The target is a bacterial protein containing a DUF7768 domain. Its site combines the faces of two helices with a short loop and neighbouring strand residues, and the binder is a nanobody of 119 residues.

Target sequence: MDWRNSEGYSDPTPYEALKAVKIYRPLVYIASPFAGDMERNIERARGYCRLAVSLGCIPLAPHLHYPQFMDDGDRQQRELGLWFALILLGKCDELWVFGSHISSGMAAEIAKAERRGMPIRYFDSKGEEVGRCTI

Starting nanobody: QVQLQESGGGLVQAGGSLRLSCAASGYPFSGNIMGWYRQAPGKEREFVAAITANGFTFYADSVKGRFTISRDNAKNTVYLQMNSLKPEDTAVYYCAAFGVTFIFFYEYWGQGTQVTVSS

Modelled complex:
Amino acid sequence: MDWRNSEGYSDPTPYEALKAVKIYRPLVYIASPFAGDMERNIERARGYCRLAVSLGCIPLAPHLHYPQFMDDGDRQQRELGLWFALILLGKCDELWVFGSHISSGMAAEIAKAERRGMPIRYFDSKGEEVGRCTI
Amino acid sequence: QVQLQESGGGLVQAGGSLRLSCAASGYPFSGNIMGWYRQAPGKEREFVAAITANGFTFYADSVKGRFTISRDNAKNTVYLQMNSLKPEDTAVYYCAAFGVTFIFFYEYWGQGTQVTVSS
Repeated sequence: MDWRNSEGYSDPTPYEALKAVKIYRPLVYIASPFAGDMERNIERARGYCRLAVSLGCIPLAPHLHYPQFMDDGDRQQRELGLWFALILLGKCDELWVFGSHISSGMAAEIAKAERRGMPIRYFDSKGEEVGRCTI
Repeated sequence: QVQLQESGGGLVQAGGSLRLSCAASGYPFSGNIMGWYRQAPGKEREFVAAITANGFTFYADSVKGRFTISRDNAKNTVYLQMNSLKPEDTAVYYCAAFGVTFIFFYEYWGQGTQVTVSS
């Protein structure tokens, strides 16, 4: 039984139109600073996600997500959060790195992406792309 | 067991140049990211420069244009060429290596080398 409404599941016209227009959007991992000035870093990371959306991508920013319910100051929880983030990176199409410096967490993300031959794009803290290095 | 050994620190006059080296041993992969950090007395350790395994480089704004990071993968060694040195560059400089093994992230630090820039 797969009926959900009175119109019936069997009117495929709008559903078929949606199927015919498949819009591919790359899943991109957003790597940027978090520790330090956290309020500023969170707001910047949100801006980087908005940039990714405007460029037709699906942003994934685990450093905006996990600290909401995991204590980044607890070593074990920080290491677990980093491990979760690295698993999610492995499922992304690209890594986008923002900022002029790297933290140890960002270094791990870059190292994994380089090892796997993932496309990596580098941006400054204002969201402008800097030097395109071939991997 | 990974070991990082810095060398090349010393005393230099303002405007001068110095080249730091960091040799890594005990690590079987060349896929790490190498970096330099520094800590002046009474201050927090701060980022200076980093280079990825594929050669992309990062620089702190305070050193951009004056410092150049490079690596020699055959020697498993990273270098920091420091030009136009200023007294505010005085610090202990630490080499760091970051990477991911098959199942673990790692982070290793050297013992540090002193750089002193006199006016």

Residues are numbered sequentially along each chain, not by an antibody scheme. All structures and outcomes here are predictions, and no experiment backs them.

In the starting design, CDR2 supplies much of the interface. Its Phe58 lies against target Val97, Ser100, Ile102, Ile110 and Tyr122, and its Phe56 also meets Tyr122. Binder Thr52 and the backbone of Ala53 and Asn54 hydrogen-bond to target Glu114. Ile33 of CDR1 covers target Ala107, Ile110 and Ala111, while CDR3 reaches target Leu82, Ser104, Ala107 and Ala108. From the framework, Tyr37 bonds to the backbone of target Ile102 and Phe47 rests on target His101.

The first candidate carries N54R/F56G/F105L, and predicted affinity falls sharply. Beforehand, binder Asn54 meets target Glu114, Phe56 meets Tyr122, and Phe105 of CDR3 lies on Leu82 and Ala108. Afterwards, the nanobody cannot be placed reliably. Glycine removes the ring at position 56 and makes CDR2 more flexible, which is a plausible cause, though the three substitutions are not separated here.

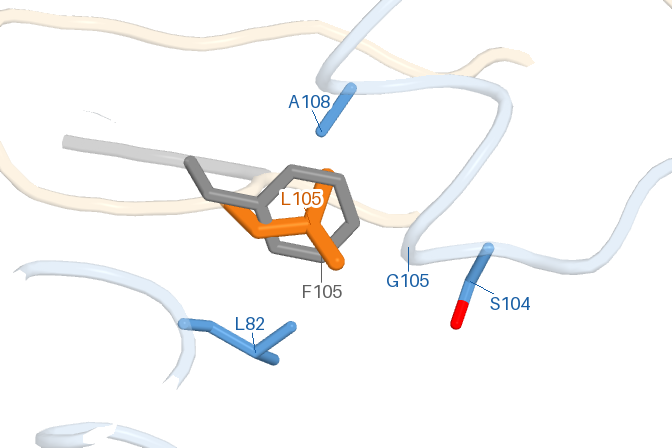
F105L is shown near target Leu82, Ser104 and Ala108, with the old side chain gray, the new one orange and target residues blue. In every panel, a dashed line is a polar contact in that particular model; the text goes by what most predictions agree on, which may be fewer bonds.

With Y59R/F105I, computed binding stays about level, and the starting design is kept. Position 59 in CDR2 only grazes target Ser100, whether it is tyrosine or arginine. Binder Ile105 covers target Leu82 and Ala108 as phenylalanine does, suggesting that this patch accepts a hydrophobic side chain without a ring.

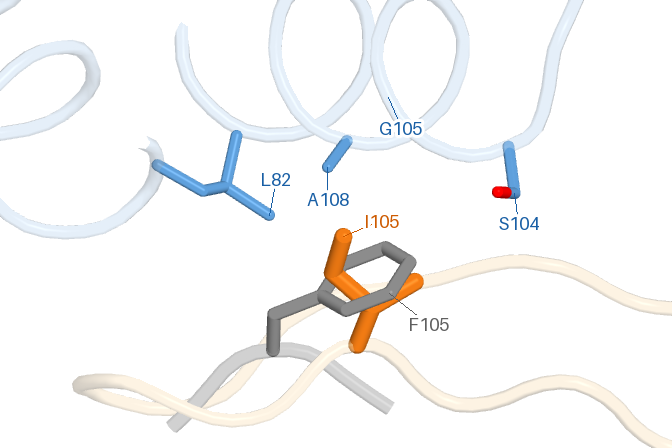
F105I is shown beside target Leu82, Ser104 and Ala108.

F29L/A53F/F56L underperforms the start in silico by a wide margin. Phe29 of CDR1 has no lasting target contact, whereas binder Ala53 offers its backbone to target Glu114 and Phe56 leans on target Tyr122. No dependable complex emerges for the candidate. Added bulk at 53 could disturb the turn around the glutamate, and leucine at 56 gives up an aromatic pairing, so either may contribute.

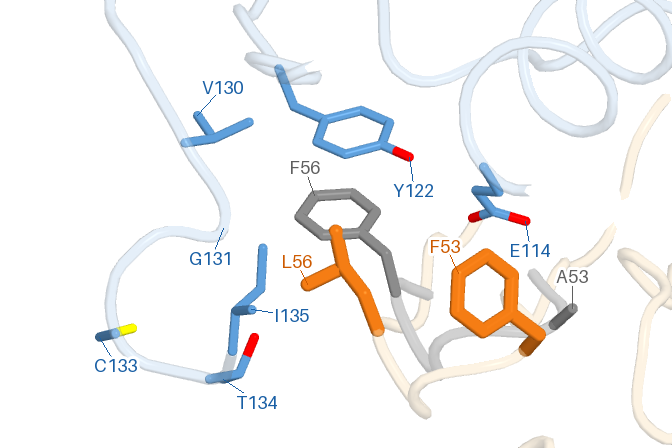
F56L and A53F appear with target residues including Glu114, Tyr122 and Val130.

I33D/N54H/F58M is predicted to diminish binding greatly. It alters the binder's contact with target Glu114 at position 54 and both of its broadest hydrophobic contacts, Ile33 and Phe58, leaving the binding mode unresolved. Aspartate at 33 would bring a charge against nonpolar target Ala107, Ile110 and Ala111, and methionine at 58 would replace a flat ring with a flexible chain. The blame cannot be divided among them.

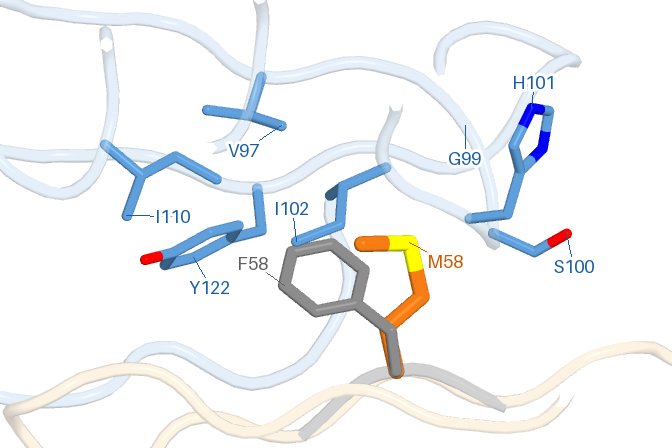
F58M is laid onto the earlier design's pose, among target Val97, Ser100, Ile102, Ile110 and Tyr122.

For F58L/V100Y, computed binding goes down. Binder Phe58 originally spans the patch around target Ile102 and Ile110, and Val100 of CDR3 sits on target Ala108. The new contacts are uncertain. Leucine may underfill the first site, or tyrosine may be too large for the second.

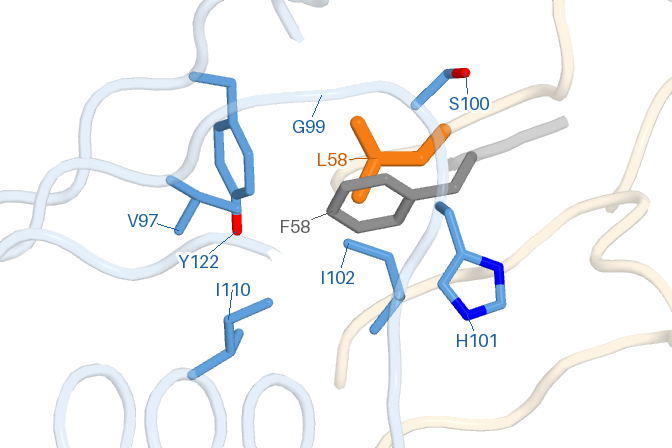
F58L is drawn with target Val97, Ser100, Ile102, Ile110 and Tyr122.

The next candidate has N54D alone, and predicted affinity drops steeply. Binder Asn54 rests against target Glu114 and bonds to it through the backbone, but with aspartate no convincing pose is found. The two side chains are nearly the same size, so the likely explanation is repulsion between the new carboxylate and the glutamate.

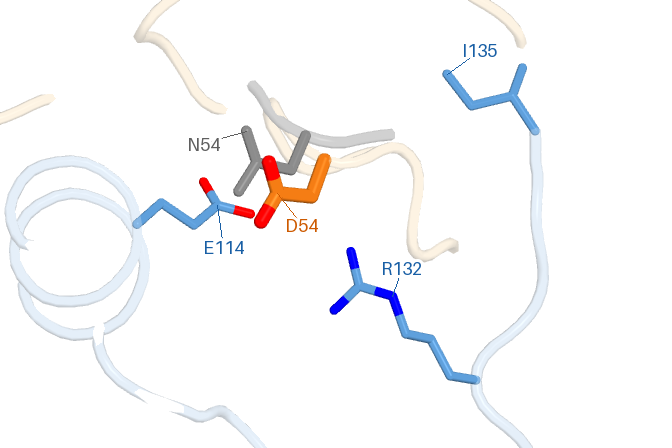
N54D is shown with target Glu114, Arg132 and Ile135.

Computed binding goes far down with I33H/T52N/F105I. The model no longer settles on a complex, and since F105I was tolerated earlier, suspicion falls on the other two substitutions. Histidine puts a polar ring where binder Ile33 fits against the target helix. Asparagine remains a hydrogen-bonding residue, but may not reproduce the way binder Thr52 both touches target Ile110 and bonds to Glu114.

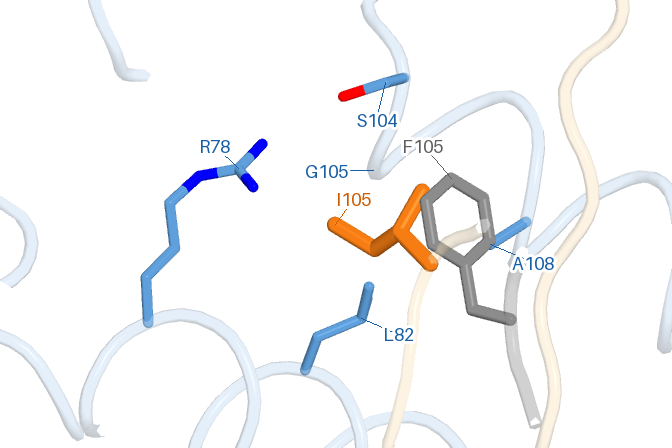
F105I is overlaid on the earlier design's pose near target Leu82, Ser104 and Ala108.

F29Y/T52F/F56M brings a large decrease in predicted affinity. Binder Phe29 makes no steady contact, so the CDR2 changes are the likelier causes, although there is no trustworthy pose to check. Phenylalanine at 52 removes the hydroxyl that bonds to target Glu114 and adds bulk beside Ile110. Methionine at 56 takes away the ring facing target Tyr122.

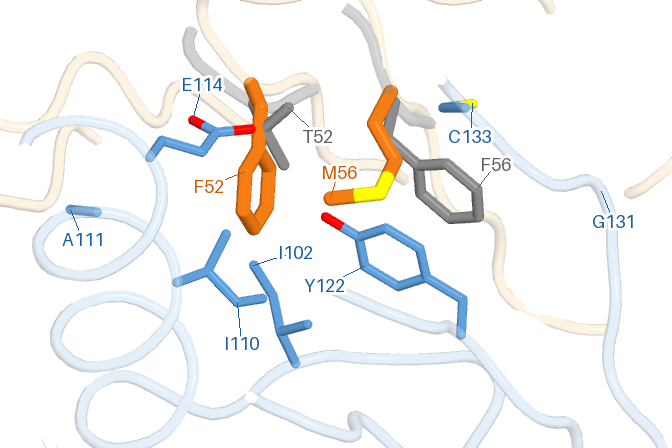
T52F and F56M are placed on the earlier design's pose with target Ile110, Glu114 and Tyr122.

The candidate with F29E/E107H underperforms in silico. Glu107 of CDR3 starts with a hydrogen bond to target Ser104, and Phe29 has no stable partner on the target. The candidate's placement is unclear. Losing that bond could explain the result, as could a charge at 29 unsettling CDR1.

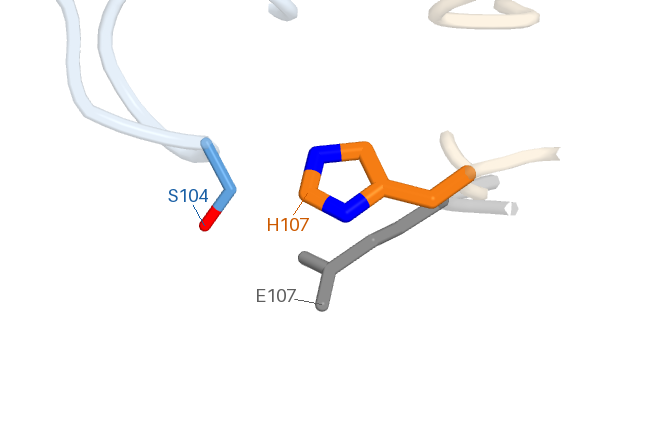
E107H is shown next to target Ser104.

I103D follows, and predicted affinity rises, making this the best design so far. Ile103 in CDR3 has no persistent target contact, but Asp103 forms a salt bridge with target Lys112 and lies against Leu86. As the only substitution, it earns the credit, probably through the charge pair. The contrast with N54D is instructive: aspartate is favored near a target lysine and disfavored near a target glutamate.

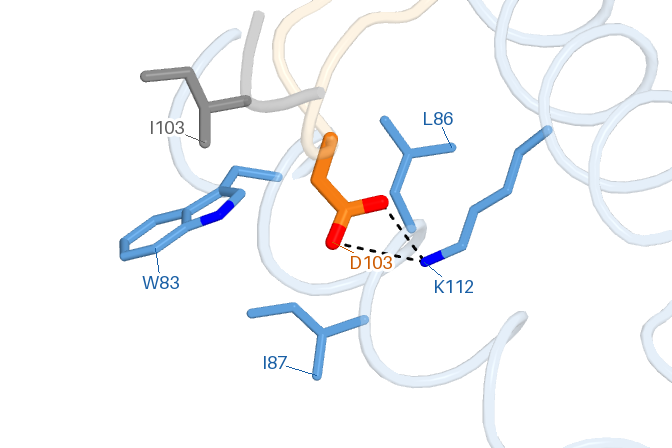
I103D is shown with target Trp83, Leu86, Ile87 and Lys112, the old binder laid onto the new pose.

Added to the Asp103 design, F56I/F58H/Y59Q sends computed binding sharply down. In that design, binder Phe56 touches target Tyr122 and Val130, Phe58 fills its largely nonpolar patch, and Tyr59 only brushes target Ser100. The candidate has no well-defined pose. Loss of the ring at 56 and a smaller, more polar ring at 58 seem more consequential than the change at 59.

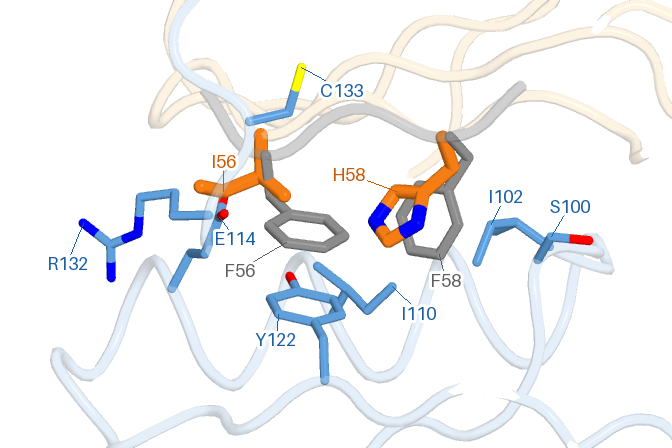
F58H and F56I appear beside target Ser100, Ile102, Ile110 and Tyr122.

Predicted affinity falls heavily for G55A/F56E. Binder Gly55 makes no regular target contact, but glycine can adopt turn geometries that strain alanine. Glutamate at 56 would replace the ring lying on target Tyr122 and Val130 and bring another acid toward Glu114. Both explanations are inferences, since the new complex is not reliably modelled.

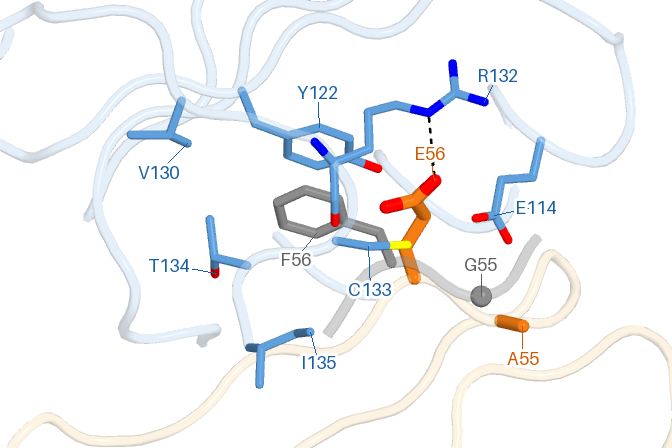
F56E and G55A are drawn with target Glu114, Tyr122 and Val130.

F105L on its own leaves predicted affinity essentially unchanged and is not adopted at this step. Binder Leu105 keeps the contacts that phenylalanine makes with target Leu82, Ser104 and Ala108. This agrees with the earlier isoleucine result: an aliphatic side chain appears sufficient here.

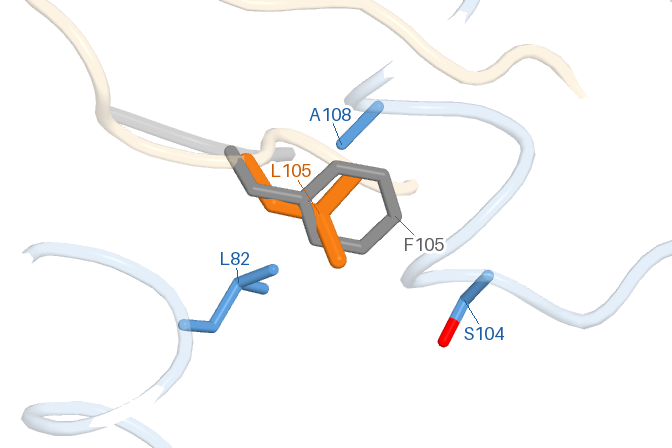
F105L is shown against target Leu82, Ser104 and Ala108.

T52Y/F56W/D103V strongly underperforms the best design so far in silico. Valine cannot keep the salt bridge from binder Asp103 to target Lys112. Tyrosine puts a large ring where the compact Thr52 meets target Ile110 and Glu114, and tryptophan enlarges the side chain facing Tyr122 and Val130. With no credible pose, the separate costs are unknown.

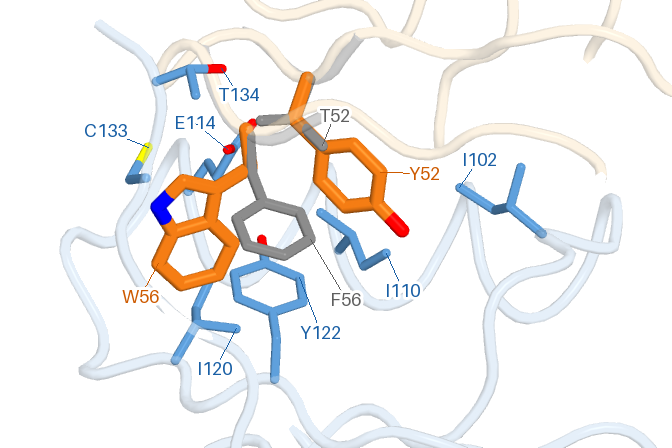
T52Y and F56W are superimposed on the earlier design's pose near target Ile110, Glu114 and Tyr122.

With I33V/N54R/F105L, computed binding goes up, and all three substitutions join Asp103 in the best design so far. Binder Val33 still covers target Ala107, Ile110 and Ala111, and Leu105 retains the contacts of phenylalanine. Arg54 preserves the interactions with target Glu114 and adds a hydrogen bond to that residue's backbone. CDR3 also gains contacts, with Val100 reaching target Leu86, Asp103 reaching Ile87 and Phe104 reaching Trp83.

F105L alone was neutral, so the gain probably involves position 33, position 54 or both. A positive charge near Glu114 would fit the opposite result for N54D, but no candidate isolates it. Because N54R and F105L also appeared in the first candidate, F56G now looks the likeliest source of that loss.

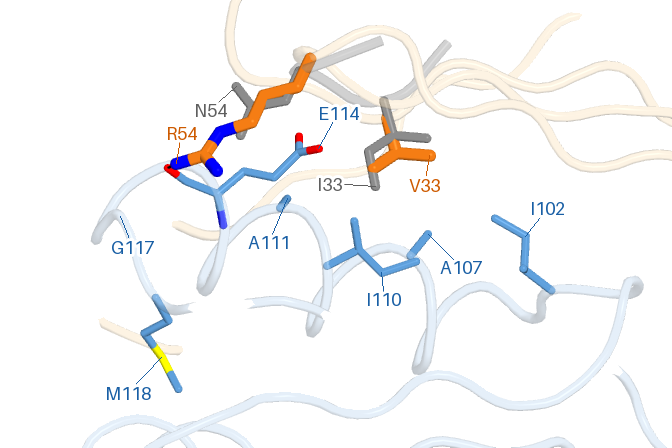
I33V and N54R are shown with target Ala107, Ile110, Ala111 and Glu114.

T52R/F98Y is predicted to diminish binding severely. Before the change, binder Thr52 touches target Ile110 and bonds to Glu114, while Phe98 of CDR3 lies on target Ser104 and Ala107. After it, the pose is uncertain. Arginine complements the glutamate in charge but may not fit a threonine's space, and the added hydroxyl at 98 could also interfere.

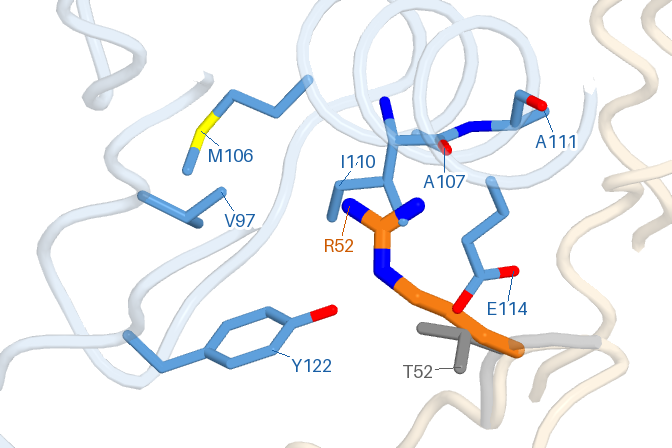
T52R is laid onto the earlier design's pose among target Ala107, Ile110, Ala111 and Glu114.

For T52R/D103F, predicted affinity decreases greatly. Besides replacing binder Thr52, this candidate removes the aspartate that pairs with target Lys112 and touches Leu86 and Ile87, and it yields no reliable complex. Every candidate that replaces Thr52 fares much worse, which suggests a need for a small hydroxyl-bearing residue, although each also carries other substitutions.

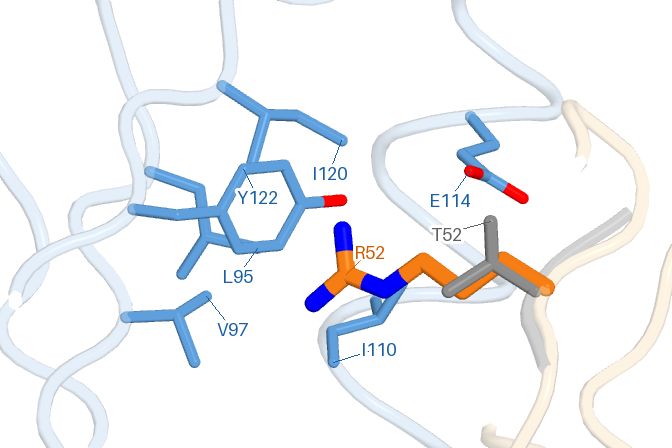
T52R is overlaid on the earlier design's pose with target Val97, Ile110, Glu114 and Tyr122.

F56Y/F104M is predicted to boost binding, and both substitutions are kept. Binder Tyr56 lies on target Tyr122 as phenylalanine does, preserving the six-membered ring while adding a hydroxyl. Met104 only skims target Trp83, where Phe104 made firmer contact. The contacts do not explain the gain, and neither substitution can be credited alone.

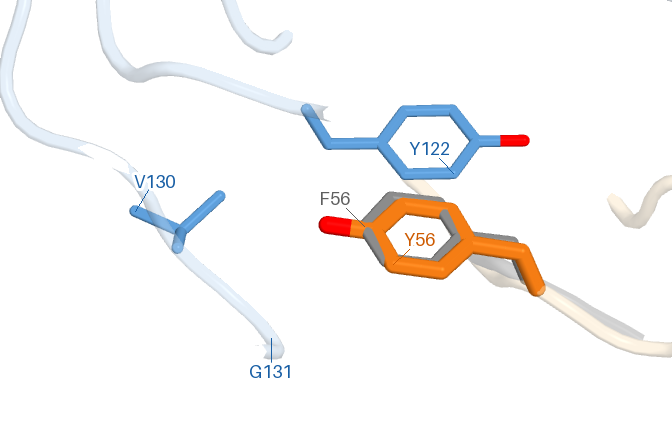
F56Y is shown beside target Tyr122, Val130 and Gly131.

This last candidate is the best overall. It carries I33V/N54R/F56Y/I103D/F104M/F105L, far outperforms the starting design in silico, and has a confidently predicted interface.

Final nanobody: QVQLQESGGGLVQAGGSLRLSCAASGYPFSGNVMGWYRQAPGKEREFVAAITARGYTFYADSVKGRFTISRDNAKNTVYLQMNSLKPEDTAVYYCAAFGVTFDMLYEYWGQGTQVTVSS

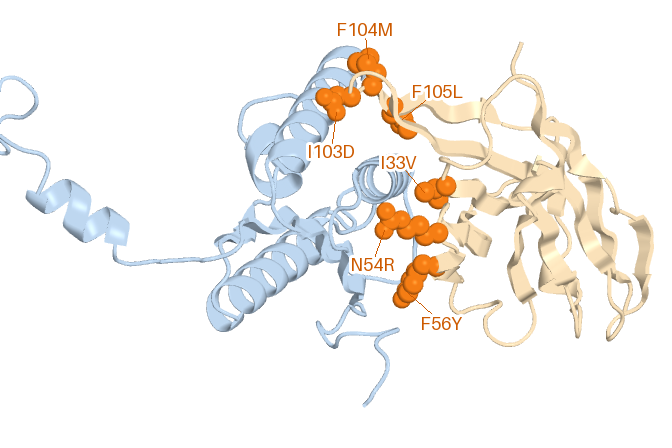
The whole final complex is shown with the target pale blue, the binder pale orange and the side chains that differ from the start as orange spheres.

For this target, the predictions favor a binder whose CDR2 cradles Glu114 and covers the nonpolar surface beside it. That means a compact Thr52, a backbone at 53 and 54 positioned to bond to the glutamate, and arginine or asparagine at 54. It also means Phe58 on the patch around target Ile102 and Ile110, and phenylalanine or tyrosine at 56 against target Tyr122. In CDR1, valine or isoleucine at 33 suits the helix face.

In CDR3, the clearest predicted gain comes from aspartate at 103, paired with target Lys112. Position 105 accepts leucine, isoleucine or phenylalanine over target Leu82 and Ala108, and position 104 need not be aromatic. Binder Phe98 and Val100 remain in the final interface, as do framework Tyr37 and Phe47, though the framework pair is never varied.

The predictions argue most directly against aspartate at binder position 54. On the weaker evidence of combined substitutions, they also disfavor bulky residues at 52, polar or charged residues at 33, nonaromatic residues at 56 and replacement of Phe58.